Researcher: The target is a bacterial radical SAM core domain-containing protein, or possibly one domain of it: MITRIEDAGSEALEAELRELEDRLDLDDLEEALHFPKYFQVETTRVCNARCPFCPVDVWDKSVPMMPDDLFEKIASEMSDYSDWINVVMVQRAGEPLLDKKIVSRVQRLKDANIKVVSMSTNASMLSRQKSEELLNAGLDEIMLSIDSVDRENYEKMRVQLDYDTVLQNIETLFEVRETLKPDLMVRVRGVSFFDLSKDEEAQELERWEGFWSRFRKPQDRIYMKRAHNWGNQIELDDRVTSEVEGTYGDVYHPCILPWSTMHITAMGTVALCPMDYDGKMNLGNIHSESIAQVWRNPKWSWVRRLHESGNRNGIQFCHGCKLFDLDFSLEKKEDPKELYES

The starting design is a 91-residue minibinder: MVTEKSFERYLKVSDEKSQEIFKKMVELDKESPDLANGMFHIAINKELSNKVLKELEDFSEDGEDALELLLRLYEKDPERFIEIVKKYGNQ

Predicted complex (target, then binder):
């Protein structure tokens, strides 16, 4: 049973809502209903890794690749709002480099005048040729997943991937960037399992950060993120430490995602957030509805109403969630200017 | 009031069908927050929606999703609506 907050105008809640307006560059939060400013578009649901913190083995693969007609519908609808859209990430649940059409899909979004096209990858298939193709297609941002600079620790985390291959691919990407697209923004990110009370693990984190800093440009980001339980859908592996309980404020305050970001699965279903890997929250389907229709539909509007009234915790995927601010493009500590100027 | 501001925001940008659905959700919520919460929980849960659509197959119309079906059930057979929401809405 969701306990409803009847006190309209709570000062703390109103301050949180004004913060969302500021982060989204809006005068009023209702302006967000115009169209999503951020997207995660899942072009594939398959992956060549078996990471212990990822439920890839159990999620729905009935549509392993997004159909061409669905992707074209999405791109065409986005083109009408290109001035509004800030970022489209062509990754969500699967490994995007397994999509044989990923390069042409990046190009298609750039042809639609999308300002920033982004991708997250495990880099295992990021050959020199693939890097050249992606950068020539206009890719603006890439996030490279690598959890350790120790081979044994890396391969425990990225099961089925080869450390030497991934390392070589990432170094090659940095070379290709210098030649083809020096302004490419690179994020080097790992999933954190470090217990920093242990000297050895604190030293490993320092080595990891120091190693990647050698390639850093002012626009780049190098950081770790904590593992999560995918909206209460899995139990975390013993090798994964959770620091969720100490990292965020009140779990009842509004999450930014209902106003900022649409997550479109390869099946066309619209998910609430990246934790909803199968789109179980049934919030609409882009096969039968437009992006704008789904974004403004009664279900999404009710999600926003629950967030605005302090009742977010009653939504199953949001229950007890302390990662409700999970939007990589809007993380306050990830501003490139702040990393180099402070 | 936060809930009234959300209602006004929705009305400004939604099509007529969506506005009508949202108004019905607000009216149910005013009558019983527990029933509205239970209905919404079913409506946004793919598994529960499918179970309800199957159980109410005799009542459903072509193209209705679980939210539309449940709101129409509330209008036509509120006792059956309450039974369904109590059965599935807290799972």
């Amino acid at each position: 049973m969701i306990t409803r907050i009847e006190d309209a105008g709570s000062e703390a809640l109103e301050a949180e809502l004004r913060e969302l307006e500021d982060r989204l560059d809006l005068d009023d939060l209702e302006e967000a209903l115009h169209f999503p400013k951020y997207f995660q578009v899942e072009t594939t649901r398959v992956c060549n890794a078996r990471c212990p913190f990822c439920p890839v083995d159990v999620w729905d693969k009935s549509v392993p690749m997004m159909p061409d007609d669905l992707f074209e519908k999405i791109a065409s609808e986005m083109s009408d709002y290109s001035d509004w859209i800030n970022v489209v990430m062509v990754q969500r649940a699967g490994e995007p480099l397994l999509d044989k059409k990923i390069v042409s899909r990046v190009q298609r979004l750039k042809d639609a005048n999308i300002k920033v096209v982004s991708m997250s990858t495990n880099a295992s298939m990021l050959s020199r040729q693939k890097s050249e193709e992606l950068l020539n297609a206009g890719l603006d941002e890439i996030m490279l997943s690598i959890d350790s600079v120790d081979r044994e620790n890396y391969e425990k985390m990225r099961v089925q991937l080869d450390y030497d291959t991934v390392l070589q691919n990432i170094e090659t990407l940095f070379e290709v960037r210098e030649t083809l697209k020096p302004d490419l923004m690179v994020r080097v990110r790992g999933v954190s399992f470090f217990d920093l009370s242990k000297d050895e693990e604190a030293q490993e984190l320092e080595r990891w950060e120091g190693f990647w800093s050698r390639f850093r440009k002012p626009q780049d980001r190098i950081y770790m993120k904590r593992a999560h339980n995918w909206g209460n859908q899995i139990e975390l592996d013993d090798r994964v430490t959770s620091e969720v309980e100490g990292t965020y404020g009140d779990v009842y305050h509004p999450c930014i995602l209902p106003w900022s970001t649409m997550h479109i699965t390869a099946m066309g279903t619209v998910a609430l957030c990246p934790m909803d890997y199968d789109g179980k929250m049934n919030l609409g389907n882009i096969h039968s509805e437009s992006i704008a229709q789904v974004w403004r539909n009664p279900k999404w509007s009710w999600v926003r109403r629950l967030h605005e009234s302090g009742n977010r915790n009653g939504i199953q995927f949001c229950h007890g969630c302390k990662l409700f601010d999970l939007d990589f493009s809007l993380e306050k500590k990830e501003d490139p200017k702040e990393l180099y100027e402070s | 009031m936060v809930t009234e501001k959300s209602f006004e925001r929705y009305l400004k940008v939604s099509d007529e069908k969506s506005q009508e659905i949202f108004k019905k959700m607000v009216e149910l919520d005013k009558e019983s927050p527990d029933l509205a919460n239970g209905m919404f929980h079913i409506a946004i849960n793919k598994e529960l929606s499918n179970k309800v659509l199957k159980e109410l197959e005799d009542f459903s119309e072509d193209g209705e999703d679980a939210l539309e079906l449940l709101l129409r059930l509330y209008e036509k057979d509120p006792e059956r609506f309450i039974e369904i929401v109590k059965k599935y809405g807290n799972q």

How does it sit?

Modeller: All structures and binding effects here are computed predictions, with no laboratory measurement behind them. The binder's first three helices lie against a mostly helical target stretch from Arg296 to Glu308. Binder Lys46 also makes a backbone hydrogen bond with target Lys280 in a nearby loop.

Researcher: The first round is p.Asp29Pro, in helix 2. The aspartate forms salt bridges with target Arg4 and Arg305 and touches Trp302. Gain, loss or no change?

Modeller: A large predicted loss, so the starting design remains our reference. The proline has no lasting target contact, the binder shifts, and its Phe22 leaves target Trp302. Proline lacks both the charge and the backbone hydrogen a helix uses for bonding, so helix distortion may contribute.

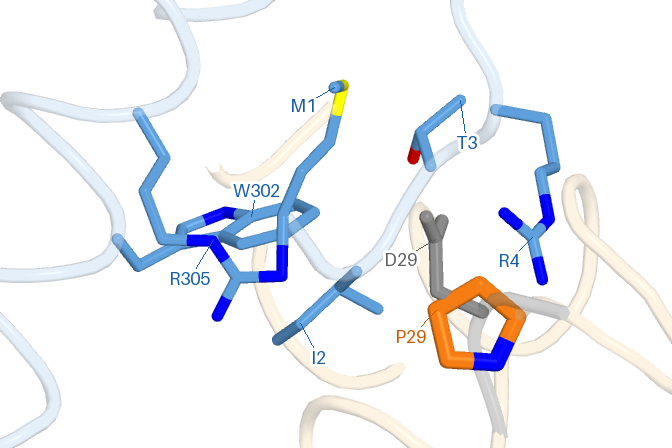
Binder edit p.Asp29Pro, with the old side chain gray, the new one orange, and target residues including Arg4, Trp302 and Arg305 blue. Each close-up shows one of several predicted models, with close polar atoms joined by dashes; the text goes by what most predictions agree on, which may be fewer bonds.

Researcher: Binder Ser18, also in helix 2, rests against target Pro298. Would p.Ser18Ile bind less well than the reference?

Modeller: Yes, far less well in the prediction. Isoleucine touches target Asn297 as well as Pro298, but binder Asp65 and Leu67 lose target Lys299, and binder Ile44 loses target Leu283. The bulky, branched side chain may lever those distant contacts apart.

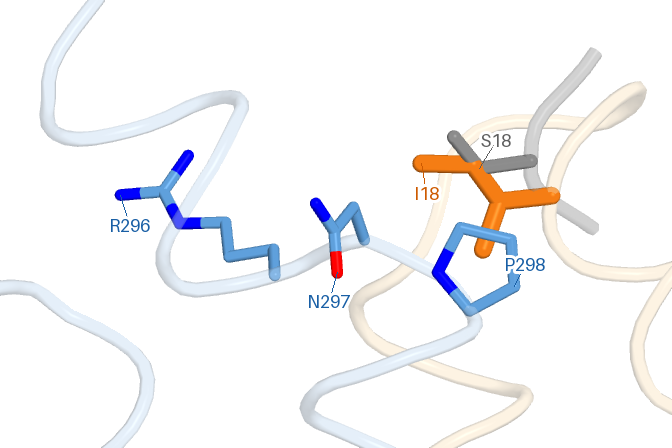
The p.Ser18Ile edit beside target Arg296, Asn297 and Pro298.

Researcher: Binder Tyr10, in helix 1, meets target Asn297, Pro298 and Ser301, while binder Ile21, in helix 2, meets that same proline. How do p.Tyr10Phe and p.Ile21Leu together alter the interaction?

Modeller: They leave its predicted strength about the same, and neither is kept. Both new residues retain the old partners, suggesting that an aromatic ring and a similarly sized hydrophobic group suffice here.

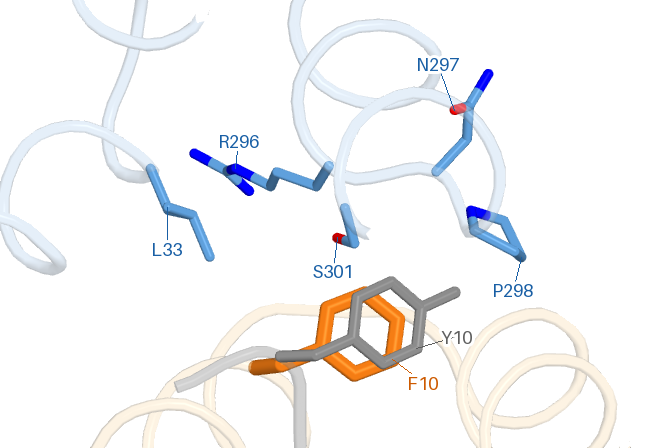
The p.Tyr10Phe edit with nearby target residues, including Asn297, Pro298 and Ser301.

Researcher: In helix 1, binder Ser6 touches target Arg305 and hydrogen-bonds to Glu308. Would I regret ordering p.Ser6Gln?

Modeller: Not really; expected binding is essentially unchanged. Glutamine gives up target Arg305 but still hydrogen-bonds to Glu308, so either polar residue seems adequate. The reference keeps serine.

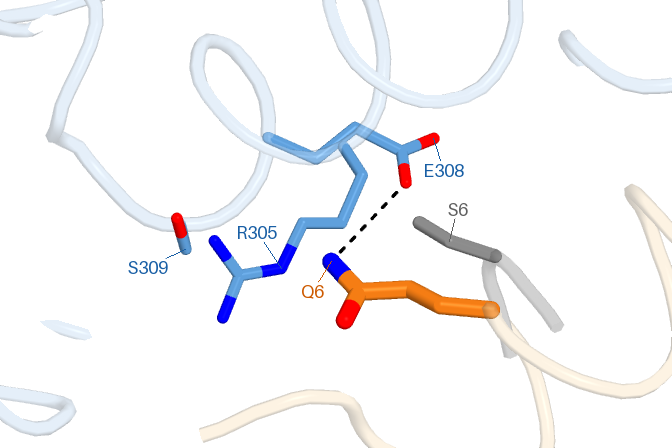
The p.Ser6Gln edit beside target Arg305, Glu308 and Ser309.

Researcher: This round pairs p.Arg9Val with p.Ser18Asp. The helix 1 arginine touches target Glu30 and forms a salt bridge with Glu308; the serine touches target Pro298. In your view, is that a gain or a loss?

Modeller: Seemingly a gain, as modelled, and the pair becomes the reference. Valine keeps target Glu30 but loses the bridge, aspartate keeps target Pro298, and binder Lys5 gains contact with target Glu30 and a salt bridge to Asp28. A short polar residue may suit position 18 better than isoleucine, but this round cannot apportion the credit.

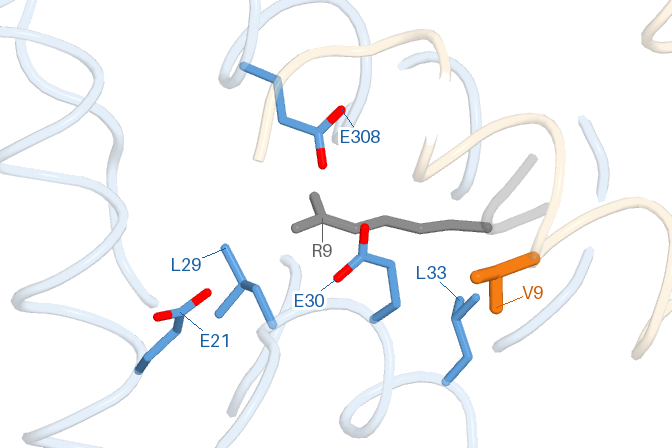
The p.Arg9Val edit with target residues including Glu30, Leu33 and Glu308.

Researcher: Binder Asp34, in helix 3, has no consistent target partner. Gain, loss or no change from p.Asp34Glu?

Modeller: No real change is predicted, so aspartate stays. Glutamate finds no partner either, presumably because this position lies away from the interface.

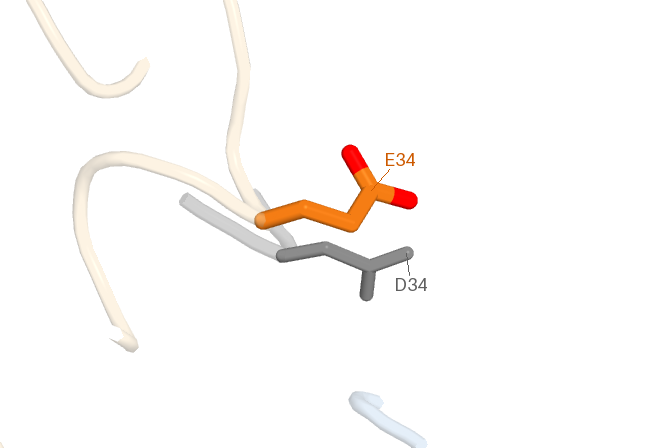
The p.Asp34Glu edit, with no target residue close enough to show.

Researcher: Binder Ala36, in the same helix, only grazes target Trp302. Would p.Ala36Met bind less well than the reference?

Modeller: No, it is predicted to bind better, and the edit is carried forward. Methionine settles against the tryptophan, probably filling space alanine cannot reach. The gain comes even though binder Asp29 loses its salt bridge to target Arg305.

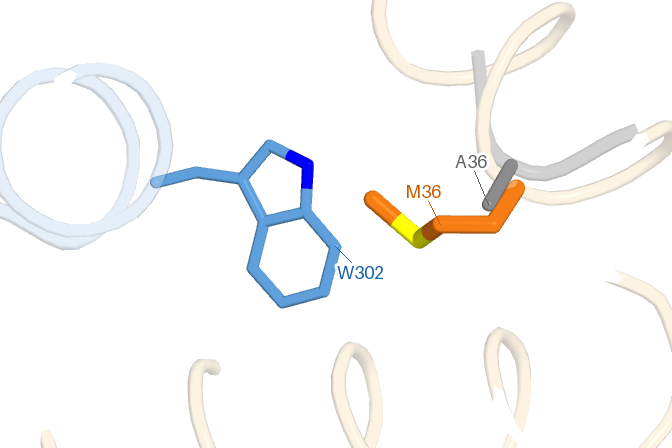
The p.Ala36Met edit beside target Trp302.

Researcher: Binder Val9 lies against target Glu30. How does restoring the original residue, p.Val9Arg, alter the interaction?

Modeller: Its computed strength is about the same, so valine stays. Arginine still touches target Glu30 and adds a salt bridge to Asp28, without evident benefit. That hints that binder Asp18 mattered more in the earlier pair, although Met36 now makes the binder background different.

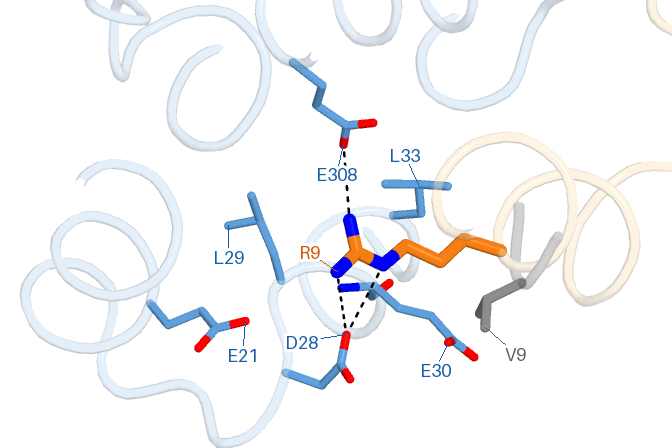
The p.Val9Arg edit with target residues including Asp28, Glu30 and Glu308.

Researcher: Binder Met25, in helix 2, leans on target Trp302, and binder His41, in helix 3, on target Gln316. Would I regret ordering p.Met25Lys with p.His41Val?

Modeller: Probably; predicted binding gets much worse, and both are dropped. Valine reaches target Trp302, but lysine only brushes that ring and Ser301. The binder shifts, and its Phe22 and Asp29 leave the tryptophan. Putting a charge into a hydrophobic cluster is a plausible cause, though the histidine replacement could also be responsible.

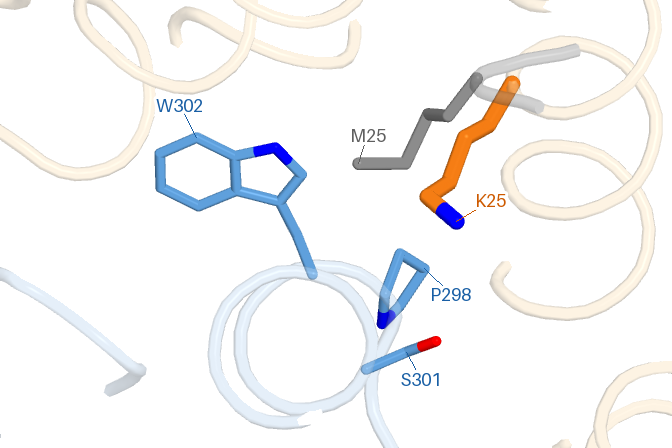
The p.Met25Lys edit beside target Pro298, Ser301 and Trp302.

Researcher: Binder Phe40, in helix 3, sits among target Lys299, Trp302, Val303 and Leu306. Binder Leu67, in helix 5, touches that lysine too. Do you read p.Phe40Glu with p.Leu67Asn as a gain or a loss?

Modeller: Seemingly a large loss in predicted binding, so the reference stands. The variant cannot be placed reliably on the target, leaving no new contacts to interpret. Making both residues polar probably removes hydrophobic packing, but their shares are unresolved.

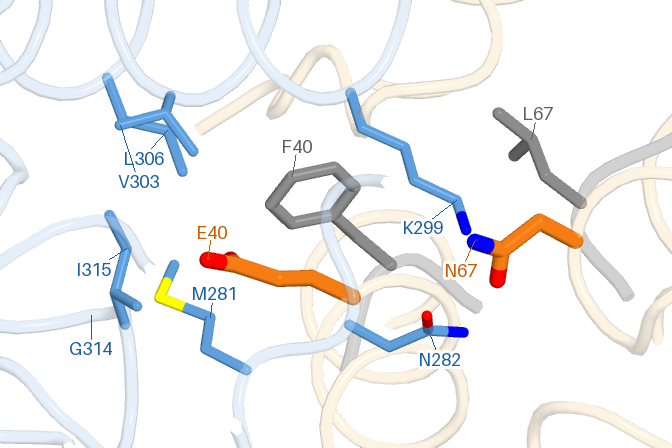
The p.Phe40Glu and p.Leu67Asn variant overlaid on the earlier design's pose, with target residues including Lys299, Val303 and Leu306.

Researcher: Binder Asp29 now contacts only target Trp302. Gain, loss or no change from p.Asp29Glu?

Modeller: No appreciable change in the prediction, and aspartate stays. Glutamate keeps the tryptophan contact and restores the salt bridge to target Arg305. That bridge therefore seems to add little, which fits the idea that proline hurts through the backbone.

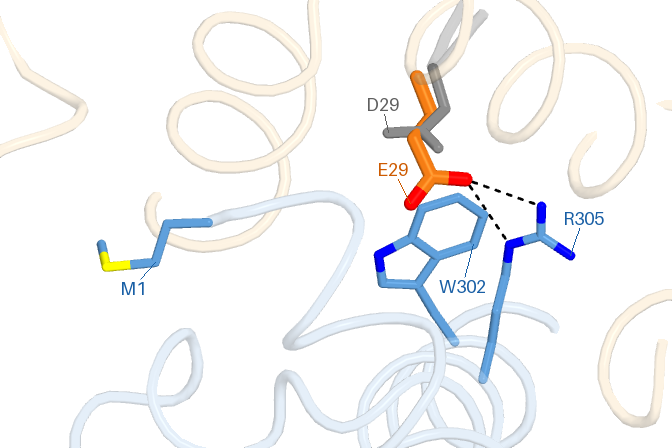
The p.Asp29Glu edit beside target Met1, Trp302 and Arg305.

Researcher: Gln91, at the binder's C-terminus, makes marginal contact with target Gln316. Would p.Gln91Glu bind less well?

Modeller: No, about as well, as modelled, and it is not adopted. Glutamate makes no persistent contact, so this chain end probably contributes little.

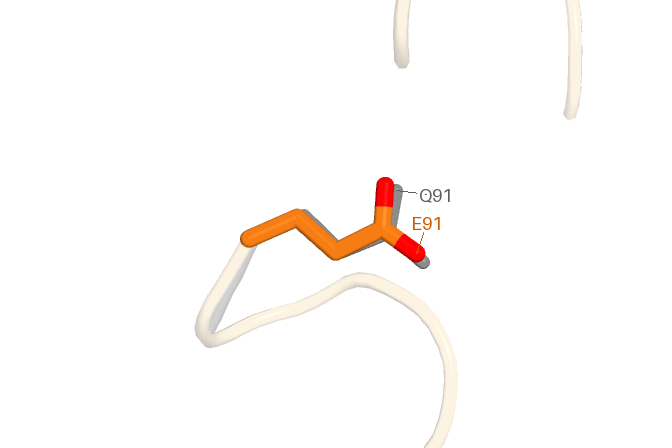
The p.Gln91Glu edit, with no target residue near enough to draw.

Researcher: Binder Ser49, in helix 4, just reaches target Asn282. What does p.Ser49Asn do to the interaction?

Modeller: It leaves predicted binding practically unaltered, so serine stays. Asparagine makes the same glancing contact, apparently gaining nothing from its larger polar group.

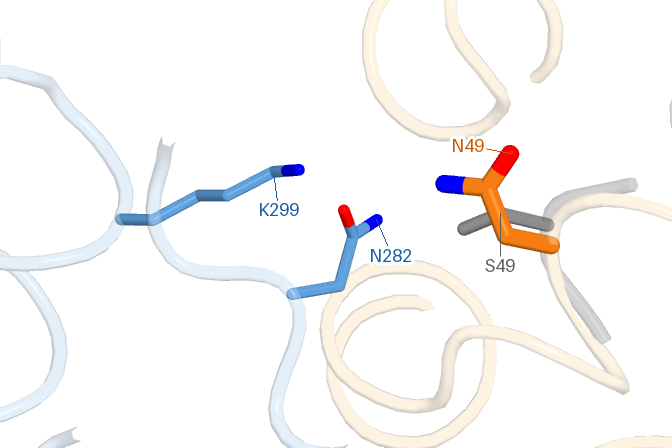
The p.Ser49Asn edit beside target Asn282 and Lys299.

Researcher: Consider p.Phe40Glu alone, replacing the ring that meets target Lys299, Trp302, Val303 and Leu306. Is that an order I'd regret?

Modeller: Probably; computed binding is far worse, and phenylalanine stays. Glutamate retains only the tryptophan contact, and binder Ala43 loses its backbone hydrogen bond to target Lys299. This edit is damaging even with binder Leu67 intact, likely because a carboxylate is costly to bury and covers the nonpolar patch poorly.

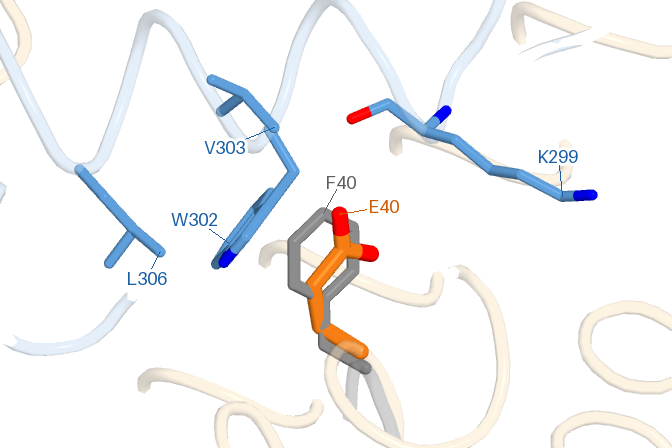
The p.Phe40Glu edit among target Lys299, Trp302, Val303 and Leu306.

Researcher: Binder Ser14, in the loop between helices 1 and 2, now only skims target Arg296. Would you call p.Ser14Met a gain or a loss?

Modeller: Seemingly a gain in predicted binding, and it joins the reference. Methionine lies against target Pro298. Binder Tyr10, Val13 and Ile44 also pick up target Arg305, Arg296 and Leu283, respectively. The longer nonpolar side chain probably covers more of the proline ring and helps seat the binder.

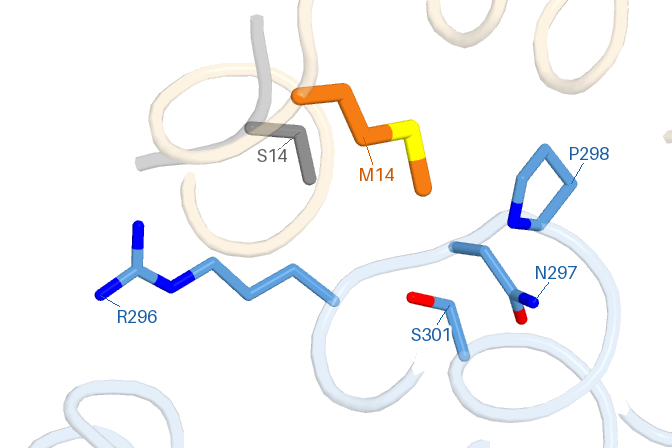
The p.Ser14Met edit beside target Arg296, Asn297, Pro298 and Ser301.

Researcher: Which design comes out best overall?

Modeller: The one carrying p.Arg9Val, p.Ser14Met, p.Ser18Asp and p.Ala36Met. It is predicted to bind far better than the start, with a confidently modelled interface. Its sequence is: MVTEKSFEVYLKVMDEKDQEIFKKMVELDKESPDLMNGMFHIAINKELSNKVLKELEDFSEDGEDALELLLRLYEKDPERFIEIVKKYGNQ

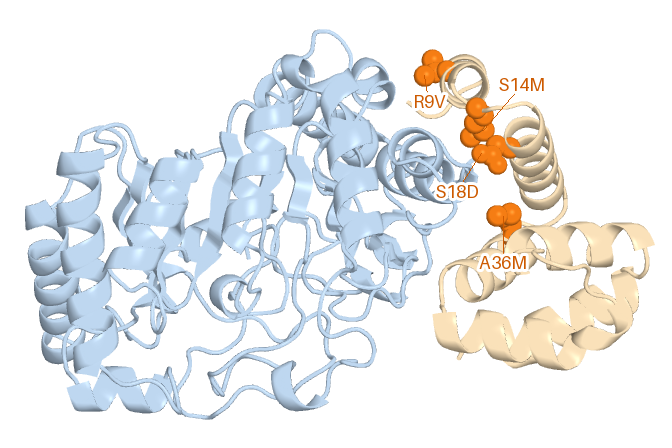
The final complex, with the target pale blue, the binder pale orange, and side chains that differ from the start as orange spheres.

Researcher: What does this target want from a binder?

Modeller: The predictions favor hydrophobic coverage of the target helix from Pro298 to Leu306. Binder Phe40 supplies a large nonpolar ring, and joins binder Phe22, Met25 and Met36 around target Trp302. Both single-edit gains replace a small, scarcely engaged residue with methionine: position 36 against target Trp302, and position 14 against target Pro298.

Around that core, binder position 18 favors a short polar residue, position 10 accepts tyrosine or phenylalanine, and position 6 accepts serine or glutamine for hydrogen bonding to target Glu308. Binder Ile44, Asp65 and Leu67 flank target Lys299, though their individual contributions are untested. Added salt bridges from positions 9 and 29 bring no clear predicted benefit, nor do conservative edits at 34, 49 and 91.

The predictions argue against proline at binder position 29, isoleucine at 18 and glutamate at 40. They also caution against lysine at 25 combined with valine at 41, which disrupts the modelled packing around target Trp302.